# Nanobody mutations against a MerR family transcriptional regulator from Bacillota

Target sequence: MYKINEVSSIAGLSTHTLRYYEKEGILPPINRDHTGNRLYTEENIAWLDIVTCLKETNMPVQQIKEIVRLSIIGTTTIEERKRILLSHRIKIENQIKELELNINKVDRKIAFYEGKDEC

Starting nanobody, numbered sequentially along the chain: QVQLQESGGGLVQAGGSLRLSCAASGRTSSSVIMGWFRQAPGKEREFVTAIYRIPGSANYADSVKGRFTISRDNAKNTAYLQMNSLKPEDTAVYYCAGGFFPDVNTPEAYDYWGQGTQVTVSS

In silico complex, binder last:
């Protein structure tokens, strides 16, 4: 069991971020000691890695909550969790395509100012 | 595609130590979990240990707790398994695996698997 300051050091996350993750419901339940201090399990620490990864990809909080909910149910939900990730991957792929189109628009403008029409 | 390659297996006397390595290559930045499973002849593949990218996130099967230590070098995309106080019961093919989900002891949660390395512990 780990206290919040130990977890903050281990995970490289501020205690504010740790409390925020709990408040948003994107972590499994965090235990408390007899004085009300948070006690993190090794599984809770593993979830910090997962949640941080998903947030870095801009996954909406509601989708993260659904993955957590499904994970608490158990291994029977692995395929449903995979489908959520695949849906999110498709969104990211579409964003990449749009950025590539934007690069092409800029490239055409550069070619115009250089007196050259090129691809 | 992620490719996993185990190394460090071999023959050792009971009470001895071995260190296994699992190097990941290819598109590995999304591997949240790296773990080790083992399979002895005539037995089902069993969970040994797993670790997420955050230090202190290791999980161990009860049969190896206190004897085995998993570590991970995220910069090298490599997981290590230090096996101390080895017993004949630890004899198995050890498989490295990588994935994303928190179901550490469930093979279905892992997306990538190595080909295995033999560990043999003689009495």
């Amino acid at each position: 069991m780990y206290k919040i300051n130990e977890v903050s050091s281990i995970a490289g996350l501020s205690t504010h971020t740790l409390r925020y993750y709990e408040k948003e419901g994107i972590l499994p339940p965090i235990n408390r000691d007899h004085t009300g201090n948070r006690l993190y399990t090794e599984e809770n620490i593993a979830w910090l890695d997962i949640v941080t990864c998903l947030k870095e990809t801009n996954m909406p909080v509601q989708q993260i909550k659904e993955i957590v909910r499904l994970s608490i149910i158990g291994t029977t939900t692995i395929e449903e969790r995979k489908r959520i990730l695949l849906s999110h991957r498709i969104k990211i792929e579409n964003q990449i395509k749009e950025l590539e189109l934007n690069i092409n628009k800029v490239d055409r403008k550069i070619a115009f100012y250089e007196g050259k029409d090129e691809c | 595609q992620v490719q996993l390659q185990e190394s460090g297996g071999g023959l050792v006397q009971a009470g001895g130590s071995l260190r296994l390595s699992c190097a990941a290559s290819g598109r590995t930045s999304s591997s949240v979990i790296m773990g080790w499973f083992r399979q002895a002849p005539g037995k089902e593949r069993e969970f040994v240990t797993a670790i997420y990218r955050i230090p202190g996130s290791a999980n161990y099967a009860d049969s190896v707790k206190g004897r085995f230590t998993i570590s991970r070098d995220n910069a090298k995309n490599t997981a290590y398994l230090q096996m101390n106080s080895l017993k004949p019961e630890d004899t198995a093919v050890y498989y490295c695996a990588g994935g994303f989900f928190p179901d550490v002891n469930t093979p279905e949660a892992y997306d990538y698997w190595g080909q295995g390395t033999q560990v043999t512990v003689s009495s």

All structures and binding outcomes here are computational predictions, and none was measured experimentally.

## D103E

The first candidate lengthened the binder's D103, a CDR3 residue that lay against target T75 and I78 and formed a salt bridge with R81. D103E ranked level with the starting design, which remained the current lead. Glutamate kept the salt bridge and T75 but lost I78, suggesting that retaining the charge mattered more than the exact length.

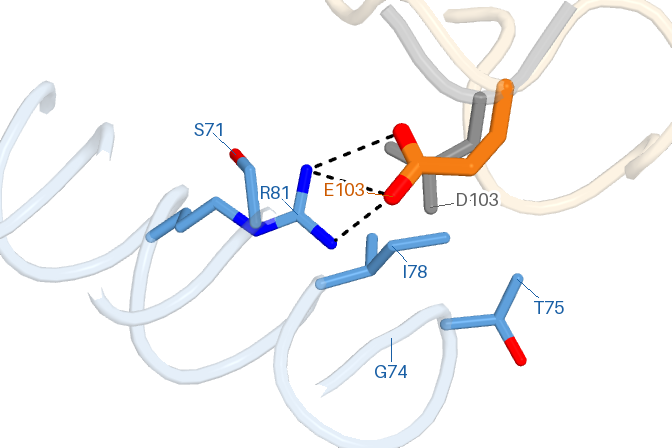
D103E near target T75, I78 and R81, with the old side chain in gray, the new one in orange and target residues in blue. The close-ups each come from a single predicted structure, whose polar contacts are dashed; a bond that most other predictions lack is treated as absent in the text.

## A109P

The binder's A109, also in CDR3, only grazed target I78. With proline there, the candidate ranked far lower, and no reliable bound arrangement was predicted. So marginal a contact did not explain the drop; the position may instead help shape the loop.

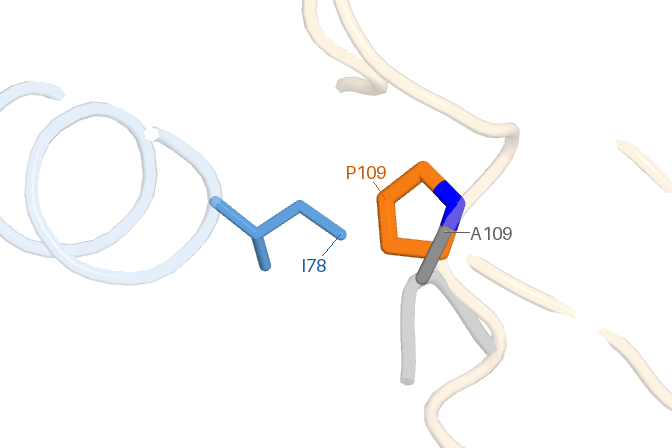
A109P beside target I78, with the variant superimposed on the earlier design's pose.

## P102I

P102I replaced a CDR3 proline that rested on target W47 and I50. The ranking was essentially unchanged, and the mutation was not kept. Isoleucine preserved that packing and also reached target E43 and A46, so a wider footprint alone brought no predicted benefit.

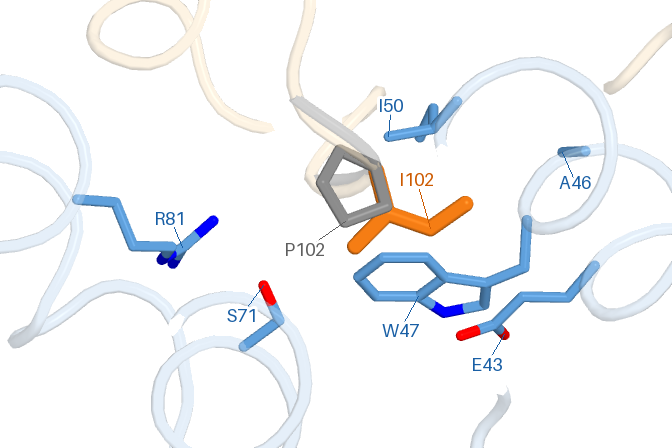
P102I near target E43, A46, W47 and I50.

## F101L

In CDR3, the binder's F101 covered target I78, R81, K82 and L85. Substituting leucine moved the candidate neither clearly up nor down, and the current lead stood. L101 touched only target K82, and binder D103 lost target T75. A new salt bridge from binder D111 to target K82 may have offset these losses.

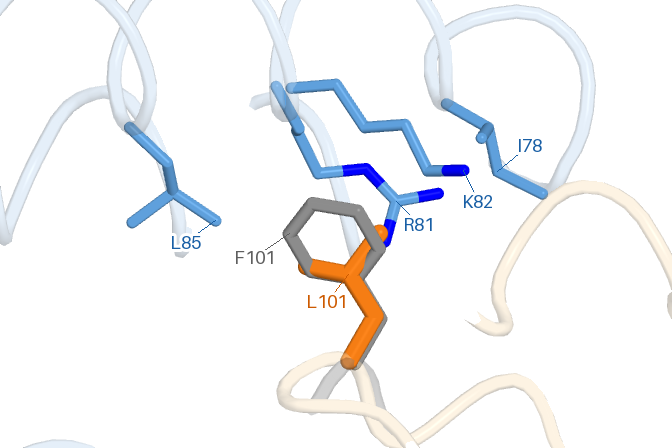
F101L near target I78, R81, K82 and L85.

## P102L

P102L put leucine in place of the proline lying on target W47 and I50. This candidate ranked higher and became the current lead. Leucine held both residues and added target A46, while binder I54 lost target I10. Because isoleucine had also reached A46, the advantage probably came from leucine's shape, which branches farther from the backbone and may fit this nonpolar helical face better.

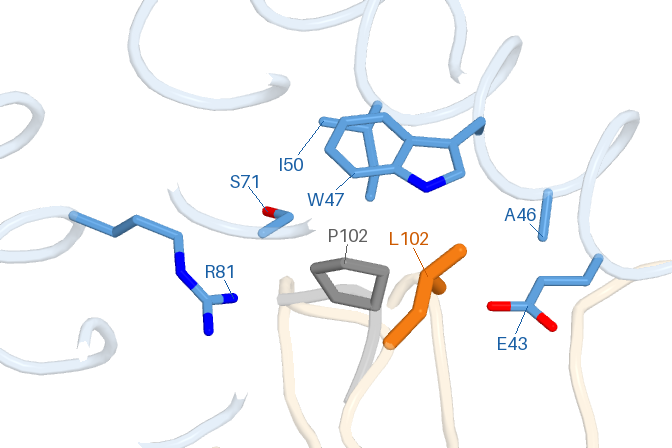
P102L near target E43, A46, W47 and I50.

## L102F

The binder's L102, seated against target A46, W47 and I50, was next changed to phenylalanine. The candidate ranked far below the current lead. Its placement on the target was uncertain, possibly because the rigid ring was too bulky for the site.

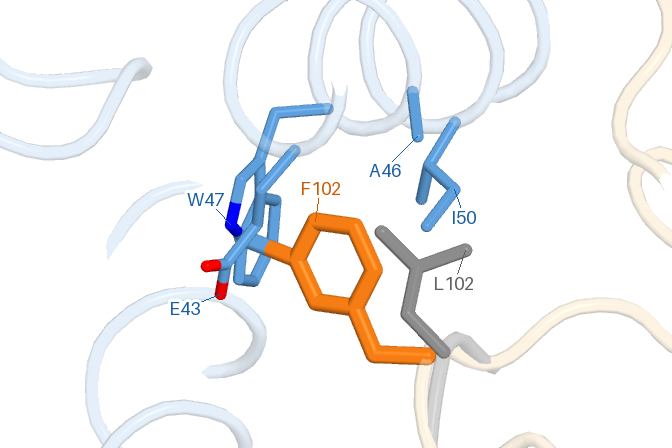
L102F near target E43, A46, W47 and I50.

## D103V

D103V exchanged the aspartate that paired with target R81 and touched T75 and I78 for a nonpolar side chain. A much lower ranking followed, without a dependable model of the complex. Valine cannot form a salt bridge, which was the likely cause.

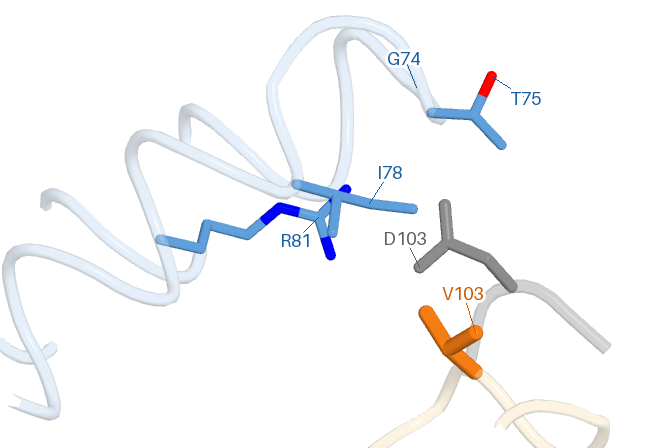
D103V near target T75, I78 and R81.

## A109E

Glutamate was introduced at the binder's A109, which had made only slight contact with target I78. A109E ranked much lower and could not be placed on the target with confidence. Together with the proline result, this hinted that the position needed alanine's compact shape.

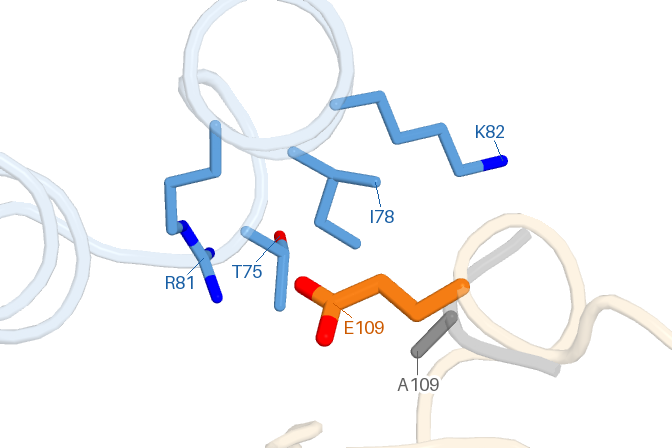
A109E near target T75, I78, R81 and K82, overlaid on the pose of the earlier design.

## F100G

F100G removed the CDR3 aromatic ring that lay across target I50, C53 and L54. The candidate fell far down the ranking, and no trustworthy complex emerged. Glycine probably left this hydrophobic patch uncovered and may also have loosened the loop.

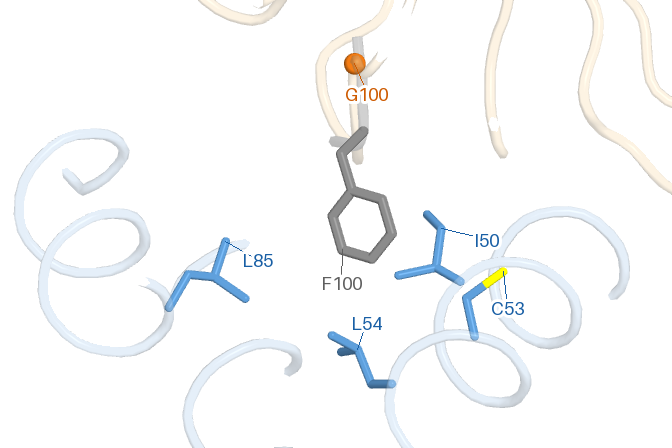
F100G near target I50, C53, L54 and L85.

## A109R

A109R placed a long, positive side chain where the binder's alanine had brushed target I78. It ranked far lower, with an uncertain binding arrangement. As both charges and proline had fared poorly, limited room or loop geometry seemed a likelier explanation than electrostatics.

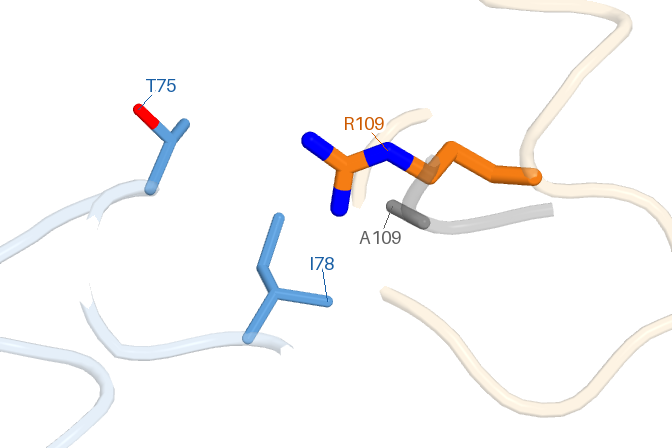
A109R near target T75 and I78.

## I54L

In the current lead, the binder's CDR2 residue I54 rested against target I45. Changing it to leucine ranked higher, and the candidate carrying P102L/I54L became the current lead. Binder L54 gave up target I45, packed against I10 and D49, and formed a backbone-to-backbone hydrogen bond with A46. Moving the branch point outward may have let the loop settle closer to the target helix.

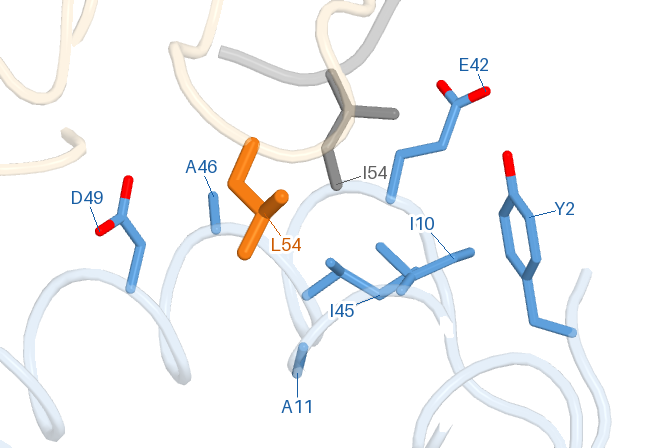
I54L near target I10, I45, A46 and D49.

## F101T

F101T shortened the binder side chain that now lay on target R81 and L85. The result ranked far beneath the current lead. Threonine only skimmed target I50 and R81. Binder V32 gained target C53 and binder Y52 gained target D49 and I50, while binder S57 lost target E42. Since leucine had been tolerated at position 101, threonine was probably too small or polar.

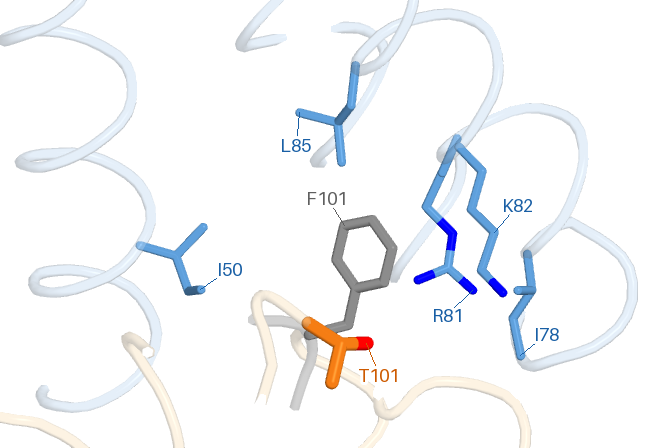
F101T near target I50, I78, R81, K82 and L85.

## T106L

The binder's CDR3 residue T106, in contact with target I78, was replaced by leucine. This candidate ranked lower and was set aside. Leucine lay against target T75 instead, and binder F101 picked up target I78. That exchange offered no clear explanation for the decline.

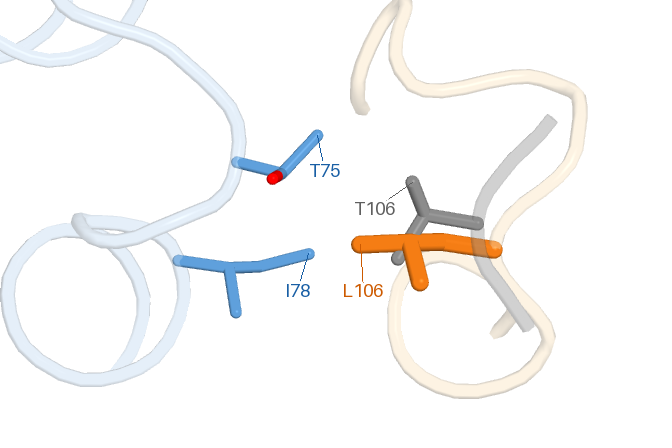
T106L near target T75 and I78.

## D103N

D103N neutralized the binder aspartate that bridged to target R81 and lay on T75 and I78, while preserving its size. The candidate ranked much lower. Asparagine kept T75 but lost I78 and offered R81 only a hydrogen bond. Binder R53 gained packing with target D49, whereas binder S57 and T106 lost target E42 and I78, respectively. A neutral hydrogen bond apparently could not replace the charge pair.

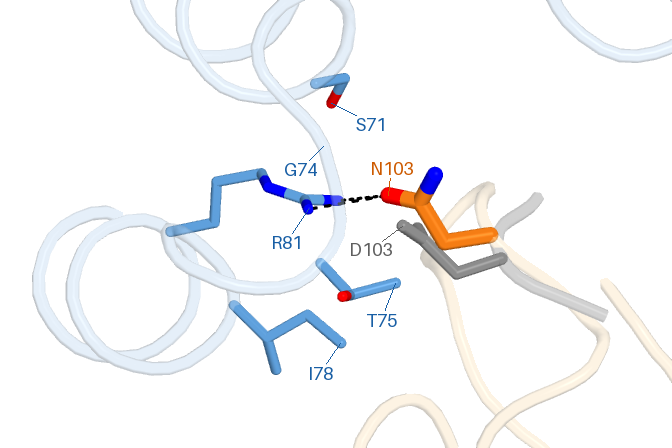
D103N near target T75, I78 and R81.

## D103L

Leucine was then substituted for the binder's D103, the neighbor of target T75 and I78 and charged partner of R81. D103L ranked far lower than the current lead. It retained T75 and I78 but lost the salt bridge, and binder T106 left target I78. Every uncharged replacement tried here had fared poorly, pointing to the negative charge as the key feature.

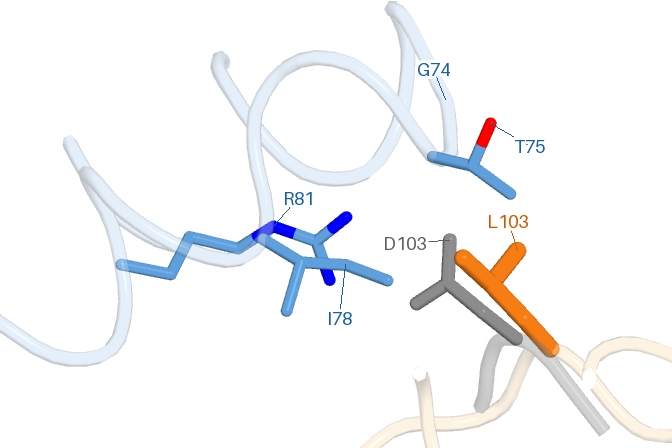
D103L near target T75, I78 and R81.

## L102F

L102F was tested again, now with I54L present, replacing the leucine on target A46, W47 and I50. It again ranked far lower. This time the modelled ring touched those same residues, so the contacts did not account for the result, although a poorer steric fit remained plausible.

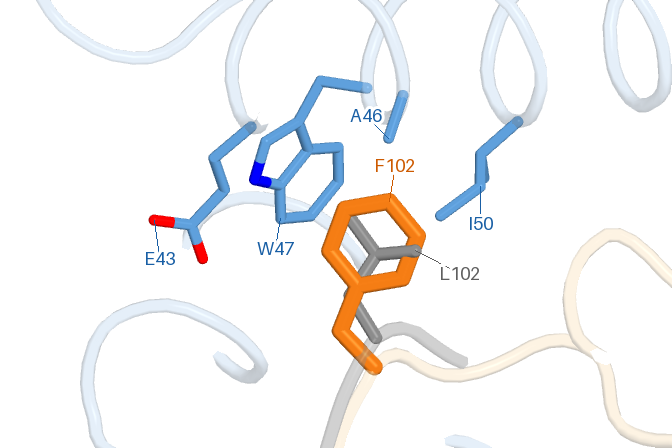
L102F near target A46, W47 and I50.

## The resulting design

The best design overall carried I54L/P102L. It ranked far higher than the starting nanobody, and its interface was predicted with moderate confidence.

Final sequence: QVQLQESGGGLVQAGGSLRLSCAASGRTSSSVIMGWFRQAPGKEREFVTAIYRLPGSANYADSVKGRFTISRDNAKNTAYLQMNSLKPEDTAVYYCAGGFFLDVNTPEAYDYWGQGTQVTVSS

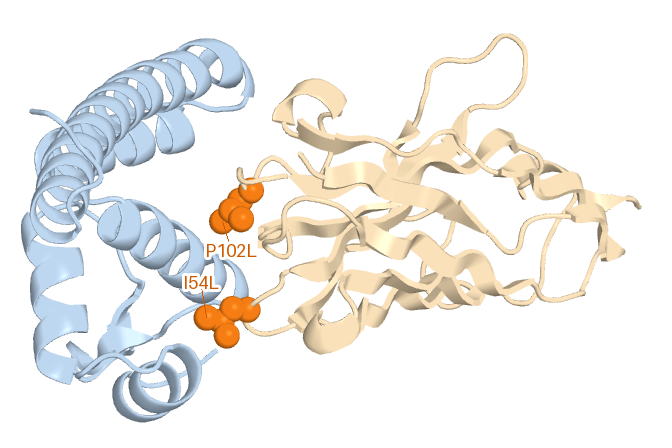
The final complex, with the target in pale blue, the binder in pale orange and the side chains that differ from the start as orange spheres.

## What the predictions favor against this target

The predictions favored hydrophobic CDR3 side chains on a largely helical target surface, with an adjacent charge pair. Binder F100 covered target I50, C53, L54 and L85, and removing its ring was costly. At binder position 102, facing target A46, W47 and I50, leucine did best, with proline and isoleucine behind it. Binder position 101, near target R81 and L85, suited a sizeable nonpolar residue, and position 103 needed aspartate or glutamate to pair with target R81.

In CDR2, leucine was preferred to isoleucine at binder position 54, beside target I10, A46 and D49. The final model also showed a salt bridge from binder R53 to target D49 and hydrogen bonds from binder S57 to target E42 and binder E108 to target K82, though these positions were not varied.

The predictions argued against glycine at binder position 100, threonine at 101, phenylalanine at 102, uncharged residues at 103 and leucine at 106. They also favored keeping the binder's A109, which made little contact with the target yet tolerated none of the replacements tried.